# An antibody Fv against a FeoA-like domain

The starting design was an antibody Fv with no convincing position on its target, so none of its contacts could be trusted. That target was the ferrous iron transporter FeoA-like domain-containing protein from unclassified Candidatus Margulisiibacteriota, possibly just one domain of it. All structures and binding changes described here were computed, and none was measured.

Target sequence: MFPLVMLNVGELAQVSEVFYRQTGDDVYLERLESMGIRSGREISVVTNNRNGPLVVLVGNSRIALARNIAKKIMVRRI

Starting design: VH: QVHLEESGGGLVKPGGSLRLSCVASGFTFDDYDMSWIRQAPGKGLEWLSYIMGYDAFTSNADSMKGRFTISRDNARSSLYLQVHSLRVEDTAVYYCARLDQDDINSGYFFLHWGQGTLVTVSS VL: QSALTQPPSASGTPGQRVTISCSGSSSNIGGNYVHWYQQLPGTAPKLLIYSNNKRPSGVPDRFSGSRSGTSASLAISGLRSEDEADYYCAAMDRDTVNIVFGTGTKVTVL

Co-folded model of the target and the binder:
Amino acid sequence: MFPLVMLNVGELAQVSEVFYRQTGDDVYLERLESMGIRSGREISVVTNNRNGPLVVLVGNSRIALARNIAKKIMVRRI
Amino acid sequence: QVHLEESGGGLVKPGGSLRLSCVASGFTFDDYDMSWIRQAPGKGLEWLSYIMGYDAFTSNADSMKGRFTISRDNARSSLYLQVHSLRVEDTAVYYCARLDQDDINSGYFFLHWGQGTLVTVSS
Amino acid sequence: QSALTQPPSASGTPGQRVTISCSGSSSNIGGNYVHWYQQLPGTAPKLLIYSNNKRPSGVPDRFSGSRSGTSASLAISGLRSEDEADYYCAAMDRDTVNIVFGTGTKVTVL
């Protein structure tokens, strides 16, 4: 289990957990879950530029994540 | 002009404790993951631990289990390694390094290193 | 815990080509890019090659790297006396996200 920000482009993973209670970011967490980023979902990385947002694929949707948020999403390769 | 400066090394008896520090400058500390690496005299490099910029995740070598704790203070641009129950085999130069990555197939590497701080564990 | 395997030493005369092997597993070298560090005597390590085959600014093109399967190789063409140093490979394990260094190779210029 490791942070989503460390997933290589083109690799498939499953979301294990999201750390959301450390900062009081309940609204942002709810937004992520409504986009389909929740425990058990398959996720892959489309782009991972060190100076830009992480772009991920969840189902048929591409979602741009701030890198600090991607550090709080734990995944496991499948 | 990235600069990393370790301190807090010295002579300590077996069973003792130290807190190693690394002060960073020349970059936005919060945005970068940070690592400790050590090297015993005449031996190779050993990765110990890294910590993400938000304290949400740490990764630790098995050799650290229960004895070493990595932490950071982003307000002070500082990285720490708390070392407990020190043994003679922990004698080494301890390096602070910044994790850097390529934007293709995420490879993490150490471009910027401190000069190291020596820990000597001896009776 | 487990180190990547390197030969303990390699040597050559000035102008020769020296290669250093680095052997790992499917979860580290087989899954992630390999990086190389040069350590001159009494100094901190310096990044020499990153992402298998890329050189940072200031590293001469006589240093080159490659990766195949679970192994990597560093080549030093046109060996010079200043290349006498210790060399380490490194990779991240894709499963644990731990970083693993190689055992190190001392290069001697004869």

Heavy- and light-chain residues carry the prefixes H: and L:, and unprefixed residues belong to the target. Numbering is sequential along each chain.

## 1. L:Arg94Tyr

In CDR-L3, L:Arg94Tyr was predicted to be harmful relative to the starting design. It exchanged a flexible, positively charged side chain for a neutral aromatic ring. Neither version had a reliable pose, so the cost could not be traced to a contact.

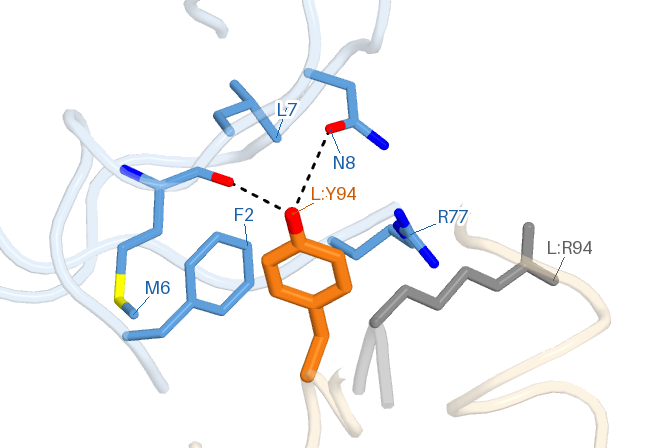
L:Arg94Tyr, with the old side chain in gray, the new one in orange, and target residues Phe2, Met6, Leu7, Asn8 and Arg77 in blue. The close-ups each come from a single predicted structure, whose polar contacts are dashed; only those that persist from model to model count as bonds in the text.

## 2. H:Asp103Ile

The CDR-H3 replacement H:Asp103Ile was predicted to be harmless, though no help either. Trading a carboxylate for a branched hydrocarbon left the Fv's placement as uncertain as before, and the replacement was not kept.

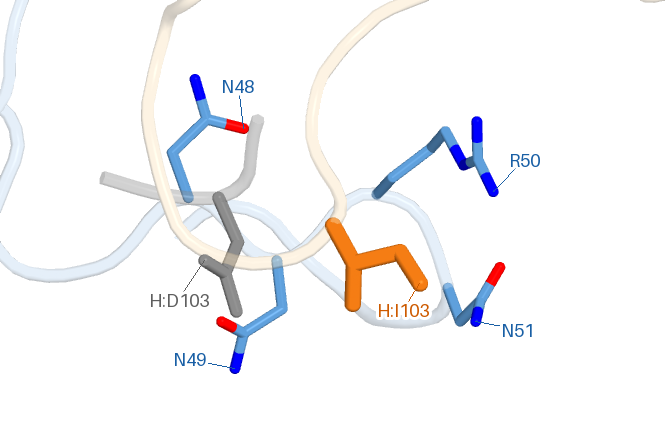
H:Asp103Ile, shown with target residues Asn48, Asn49, Arg50 and Asn51.

## 3. L:Gly31Asp

Made in the starting design, L:Gly31Asp was predicted to be harmful. It added a negative charge to CDR-L1 and narrowed the backbone conformations available there. Without a dependable pose for either version, there was no telling whether either effect mattered.

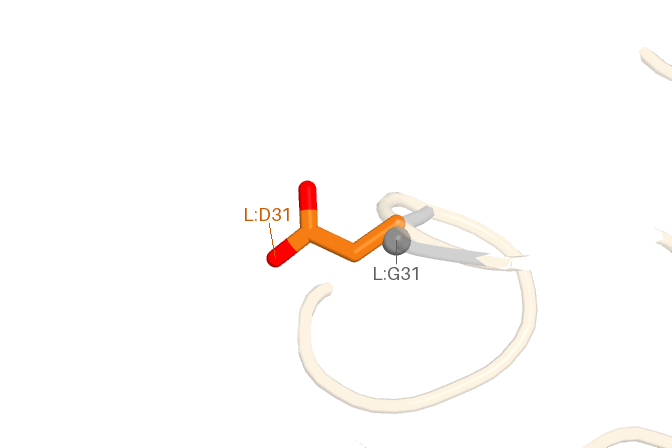
L:Gly31Asp, with the old binder laid onto the new pose and no target residue near enough to draw.

## 4. H:Phe57Leu

H:Phe57Leu, in CDR-H2, came out as harmful in the prediction. Leucine kept the position hydrophobic but gave up the broad, flat face of the ring. The mutant, like its parent, had no settled position on the target.

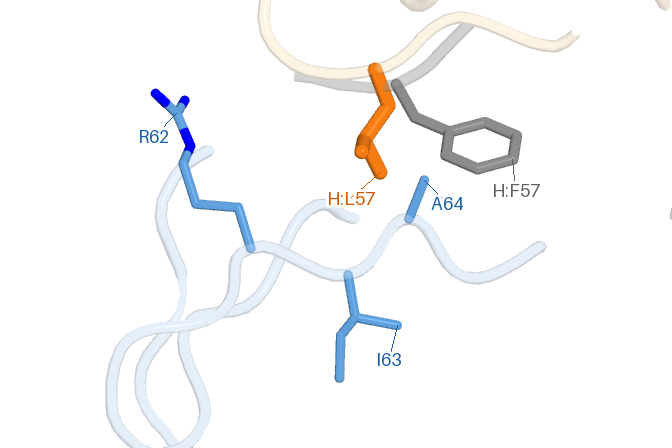
H:Phe57Leu, with the old binder laid onto the new pose, beside target residues Arg62, Ile63 and Ala64.

## 5. H:Phe57Asn

At the same position, H:Phe57Asn was also predicted to be harmful, and the pose remained unresolved. With both a smaller hydrophobic side chain and a polar one faring worse, the ring itself may have mattered, although no contact showed why.

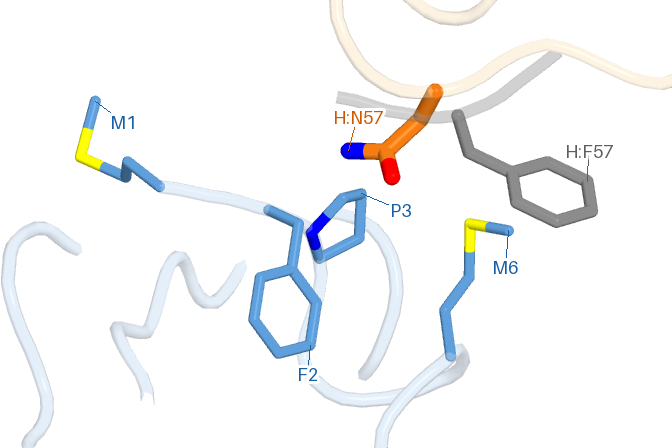
H:Phe57Asn, with the old binder laid onto the new pose, beside target residues Met1, Phe2, Pro3 and Met6.

## 6. H:Ala56Arg

The prediction for H:Ala56Arg, one residue earlier in CDR-H2, was that it would be harmful. A methyl group became a long, positively charged side chain. Neither version docked convincingly, so bulk and charge could not be told apart as causes.

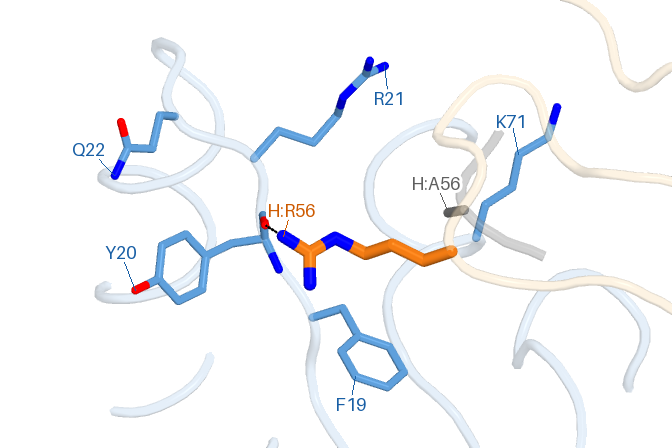
H:Ala56Arg, shown with target residues Phe19, Tyr20, Arg21, Gln22 and Lys71.

## 7. L:Arg94Asp

Reversing a CDR-L3 charge with L:Arg94Asp was predicted to be harmful. There was again no trustworthy interface to inspect. Both tyrosine and aspartate had now fallen short of arginine, which suggested that its reach or positive charge was useful.

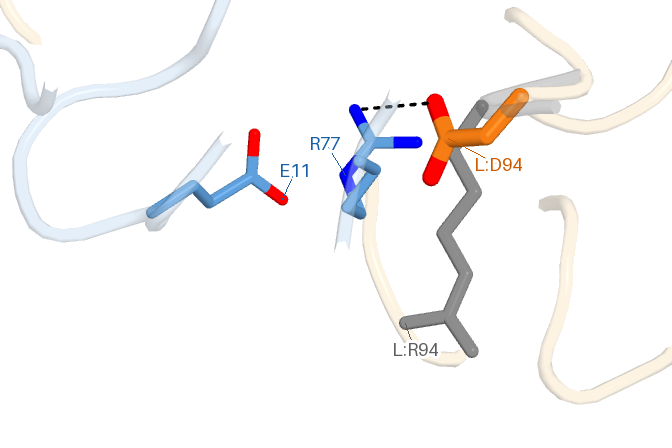
L:Arg94Asp, shown with target residues Glu11 and Arg77.

## 8. H:Gln101Leu

H:Gln101Leu, in CDR-H3, was expected to be harmful. Leucine is similar in size to glutamine, but its side chain can neither donate nor accept hydrogen bonds. That loss was a possible cause, though neither version gave a pose firm enough to check it.

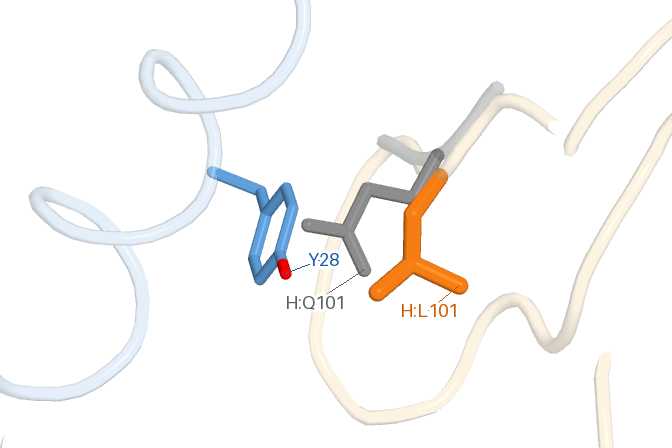
H:Gln101Leu, with the old binder laid onto the new pose, beside target residue Tyr28.

## 9. L:Asp95Tyr

Replacing a CDR-L3 acid with an aromatic residue, L:Asp95Tyr, was predicted to be harmful. It removed a negative charge and added bulk in one step. The Fv's placement stayed uncertain, leaving the result without a structural explanation.

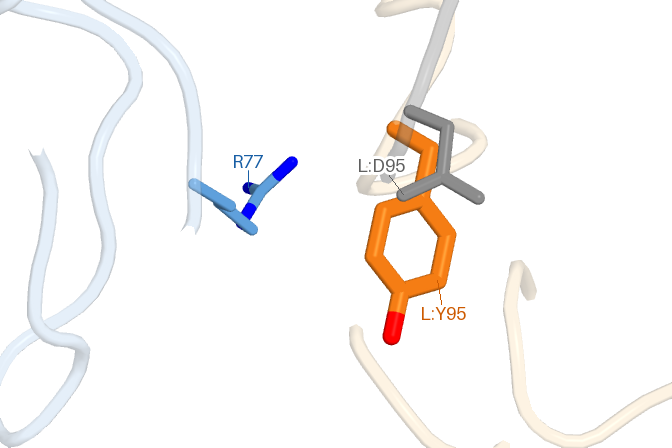
L:Asp95Tyr, shown with target residue Arg77.

## 10. H:Tyr54Ser

For H:Tyr54Ser in CDR-H2, the computed effect was harmful. Serine retained a hydroxyl but lost the ring that held it out from the backbone. No reliable contacts existed before or after, and the starting design remained the best design so far.

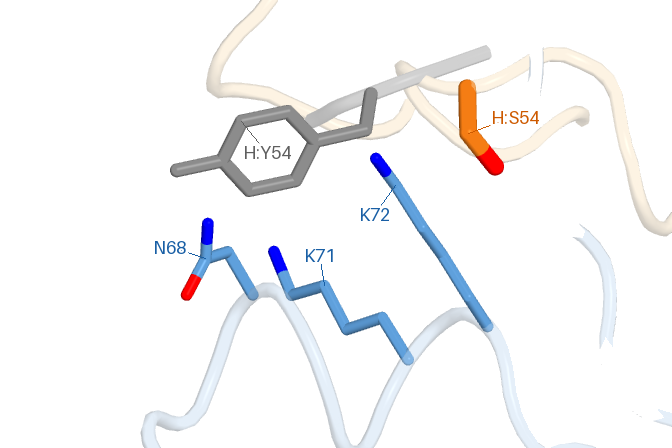
H:Tyr54Ser, shown with target residues Asn68, Lys71 and Lys72.

## 11. H:Ile104Thr

In CDR-H3, H:Ile104Thr was predicted to be very helpful, and this mutant became the best design so far. The isoleucine version had lacked a credible pose. With threonine the Fv had one, in which H:Thr104 just grazed target Asn49.

So light a contact did not explain so large a gain. Threonine keeps isoleucine's β-branching but is smaller and carries a hydroxyl. It may have sat more comfortably beside this polar target loop, or let CDR-H3 take a shape in which its other residues could engage.

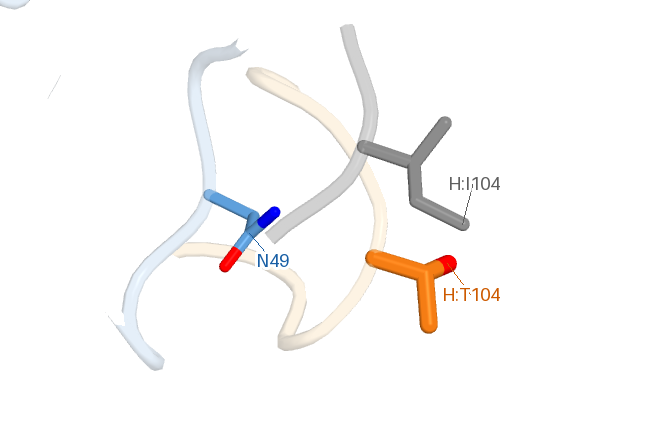
H:Ile104Thr, with the old binder laid onto the new pose, beside target residue Asn49.

## 12. L:Gly31Asp with H:Thr104

Added to the H:Thr104 design, L:Gly31Asp was predicted to be helpful, and the double mutant became the best design so far. Glycine had only brushed target Asn8, and aspartate did the same. Elsewhere, H:Asp55 stopped packing against target Lys72.

These contacts did not account for the improvement, which might have come from an effect on the shape of CDR-L1 or from the added charge. The same replacement had been predicted to be harmful in mutant 3, so its value apparently depended on the background, perhaps on the Fv already having a defined pose.

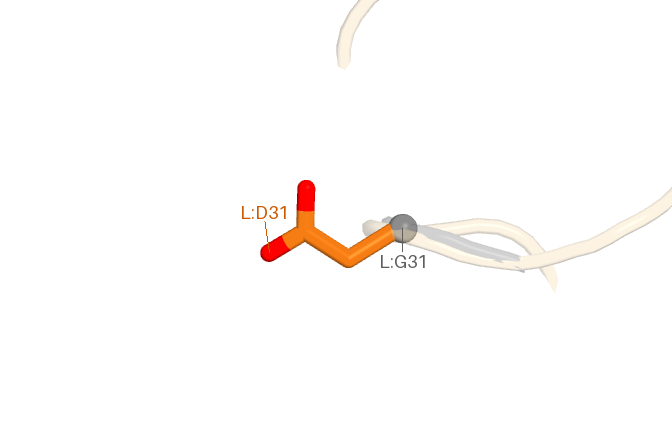
L:Gly31Asp in the H:Thr104 design, with no target residue near enough to draw.

## 13. L:Met92Arg

L:Met92Arg, in CDR-L3, was predicted to be harmful compared with the double mutant and was not kept. Methionine had packed against target Met6. Arginine preserved that packing and added hydrogen bonds to the Met6 backbone and to Asn8. In addition, H:Ala56 came to rest against Lys71, and the L:Asp31 backbone formed a hydrogen bond to Asn8.

CDR-H3, however, lost part of its grip. The hydrogen bonds from H:Gln101 to the Arg50 backbone and from H:Tyr108 to the Val5 backbone disappeared, as did the packing of H:Ser106 on Asn8. L:Arg94 also ended up close to the like-charged Arg77. The longer, charged side chain probably shifted the fit, costing more across the interface than it gained locally.

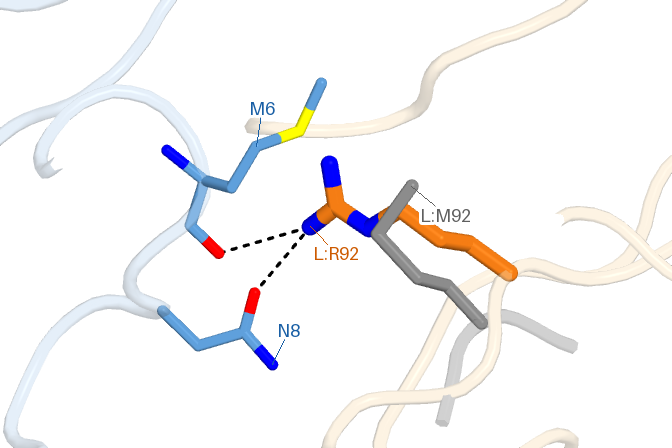
L:Met92Arg, shown with target residues Met6 and Asn8.

## 14. L:Asp31Tyr

The prediction for L:Asp31Tyr in CDR-L1 was strongly harmful, and the double mutant remained the best design so far. Aspartate had made only glancing contact with target Asn8, yet with tyrosine the whole Fv lost its defined pose. Since both glycine and aspartate had allowed a pose alongside H:Thr104, the ring's bulk was a likelier cause than the loss of charge alone.

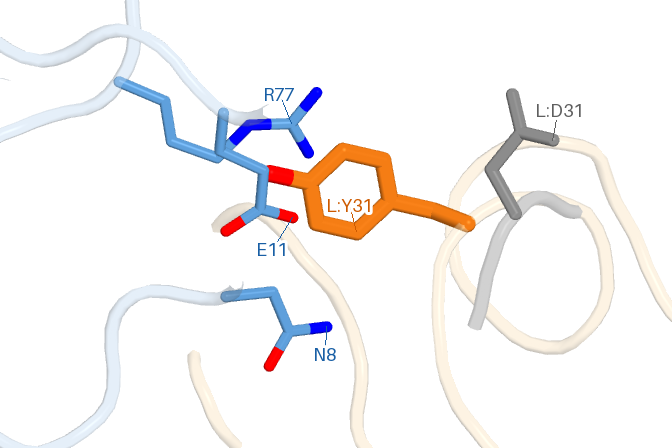
L:Asp31Tyr, with the mutant laid onto the earlier design's pose, beside target residues Asn8, Glu11 and Arg77.

## 15. L:Lys54Asn

L:Lys54Asn, in CDR-L2, was predicted to be very harmful and was not carried forward. Neither side chain made a lasting contact with the target, but the interface changed elsewhere. H:Gln101 lost its packing on target Asn49 and its hydrogen bond to the Arg50 backbone, and the backbone hydrogen bond between H:Asp102 and Arg50 also went.

L:Asp31 gained a salt bridge to Arg77 but lay near the like-charged Glu11, while L:Arg94 approached Arg77. The loosened hold of CDR-H3 plausibly explained the cost, though the contacts did not show how this replacement caused it.

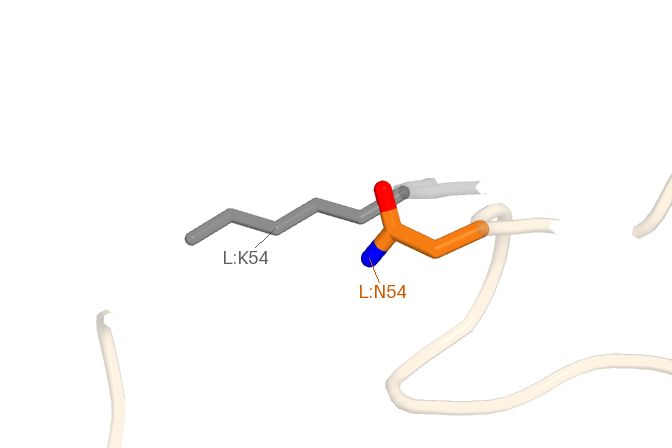
L:Lys54Asn, with no target residue near enough to draw.

## The final design

The best design overall was mutant 12, carrying H:Ile104Thr and L:Gly31Asp. It was predicted to be far better than the start, with an interface modelled at moderate confidence.

Final design: VH: QVHLEESGGGLVKPGGSLRLSCVASGFTFDDYDMSWIRQAPGKGLEWLSYIMGYDAFTSNADSMKGRFTISRDNARSSLYLQVHSLRVEDTAVYYCARLDQDDTNSGYFFLHWGQGTLVTVSS VL: QSALTQPPSASGTPGQRVTISCSGSSSNIGDNYVHWYQQLPGTAPKLLIYSNNKRPSGVPDRFSGSRSGTSASLAISGLRSEDEADYYCAAMDRDTVNIVFGTGTKVTVL

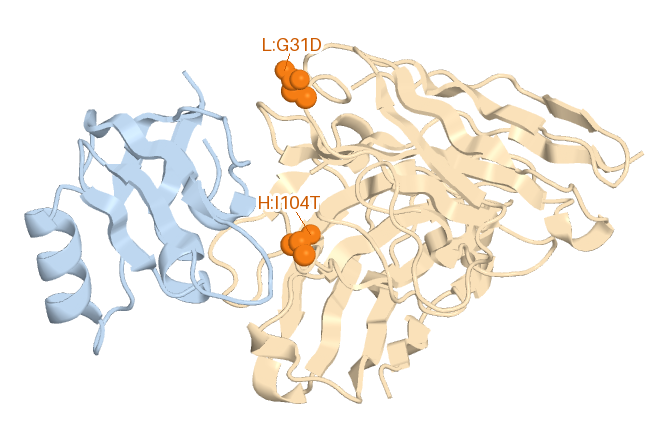
The whole final complex, with the target in pale blue, the binder in pale orange, and the side chains that differ from the start as orange spheres.

## What this target wants from a binder

The predictions favored hydrophobic side chains over the target's N-terminal patch. H:Tyr50, H:Met52, H:Tyr108, L:Met92 and L:Val97 surrounded the helical Met6, while the H:Phe57 ring covered Phe2, Pro3 and Met74. Another ring, H:Tyr54, packed on Asn68.

Along the target loop from Asn48 to Asn51, they favored polar side chains and backbone pairing from CDR-H3. H:Gln101 hydrogen-bonded to Asn48, Arg67 and the Arg50 backbone. H:Asp102 and H:Ser106 paired backbone to backbone with Arg50 and Asn48, respectively. H:Asp103 used its backbone to bond to Asn51, and its charge had seemed dispensable in the starting design. Nearby, H:Tyr108 bonded to Arg67 and the Val5 backbone, and Asn8 had polar partners in H:Ser106, L:Asn32 and L:Arg94.

Complementary charges completed the modelled interface, with H:Asp33 paired to Lys71, L:Arg94 to Glu11 and L:Asp95 to Arg77. These roles offered plausible reasons for the earlier costs at H:Tyr54, H:Phe57, H:Gln101, L:Arg94 and L:Asp95, although those mutants had no reliable poses to confirm them.

At the margins, the predictions favored the small, polar H:Thr104 and, in its presence, L:Asp31. They disfavored tyrosine at L:31, arginine at H:56 or L:92, and asparagine in place of L:Lys54. Both mutants that loosened CDR-H3 from the Arg50 backbone fared worse despite making new contacts, so that hold appeared especially worth preserving.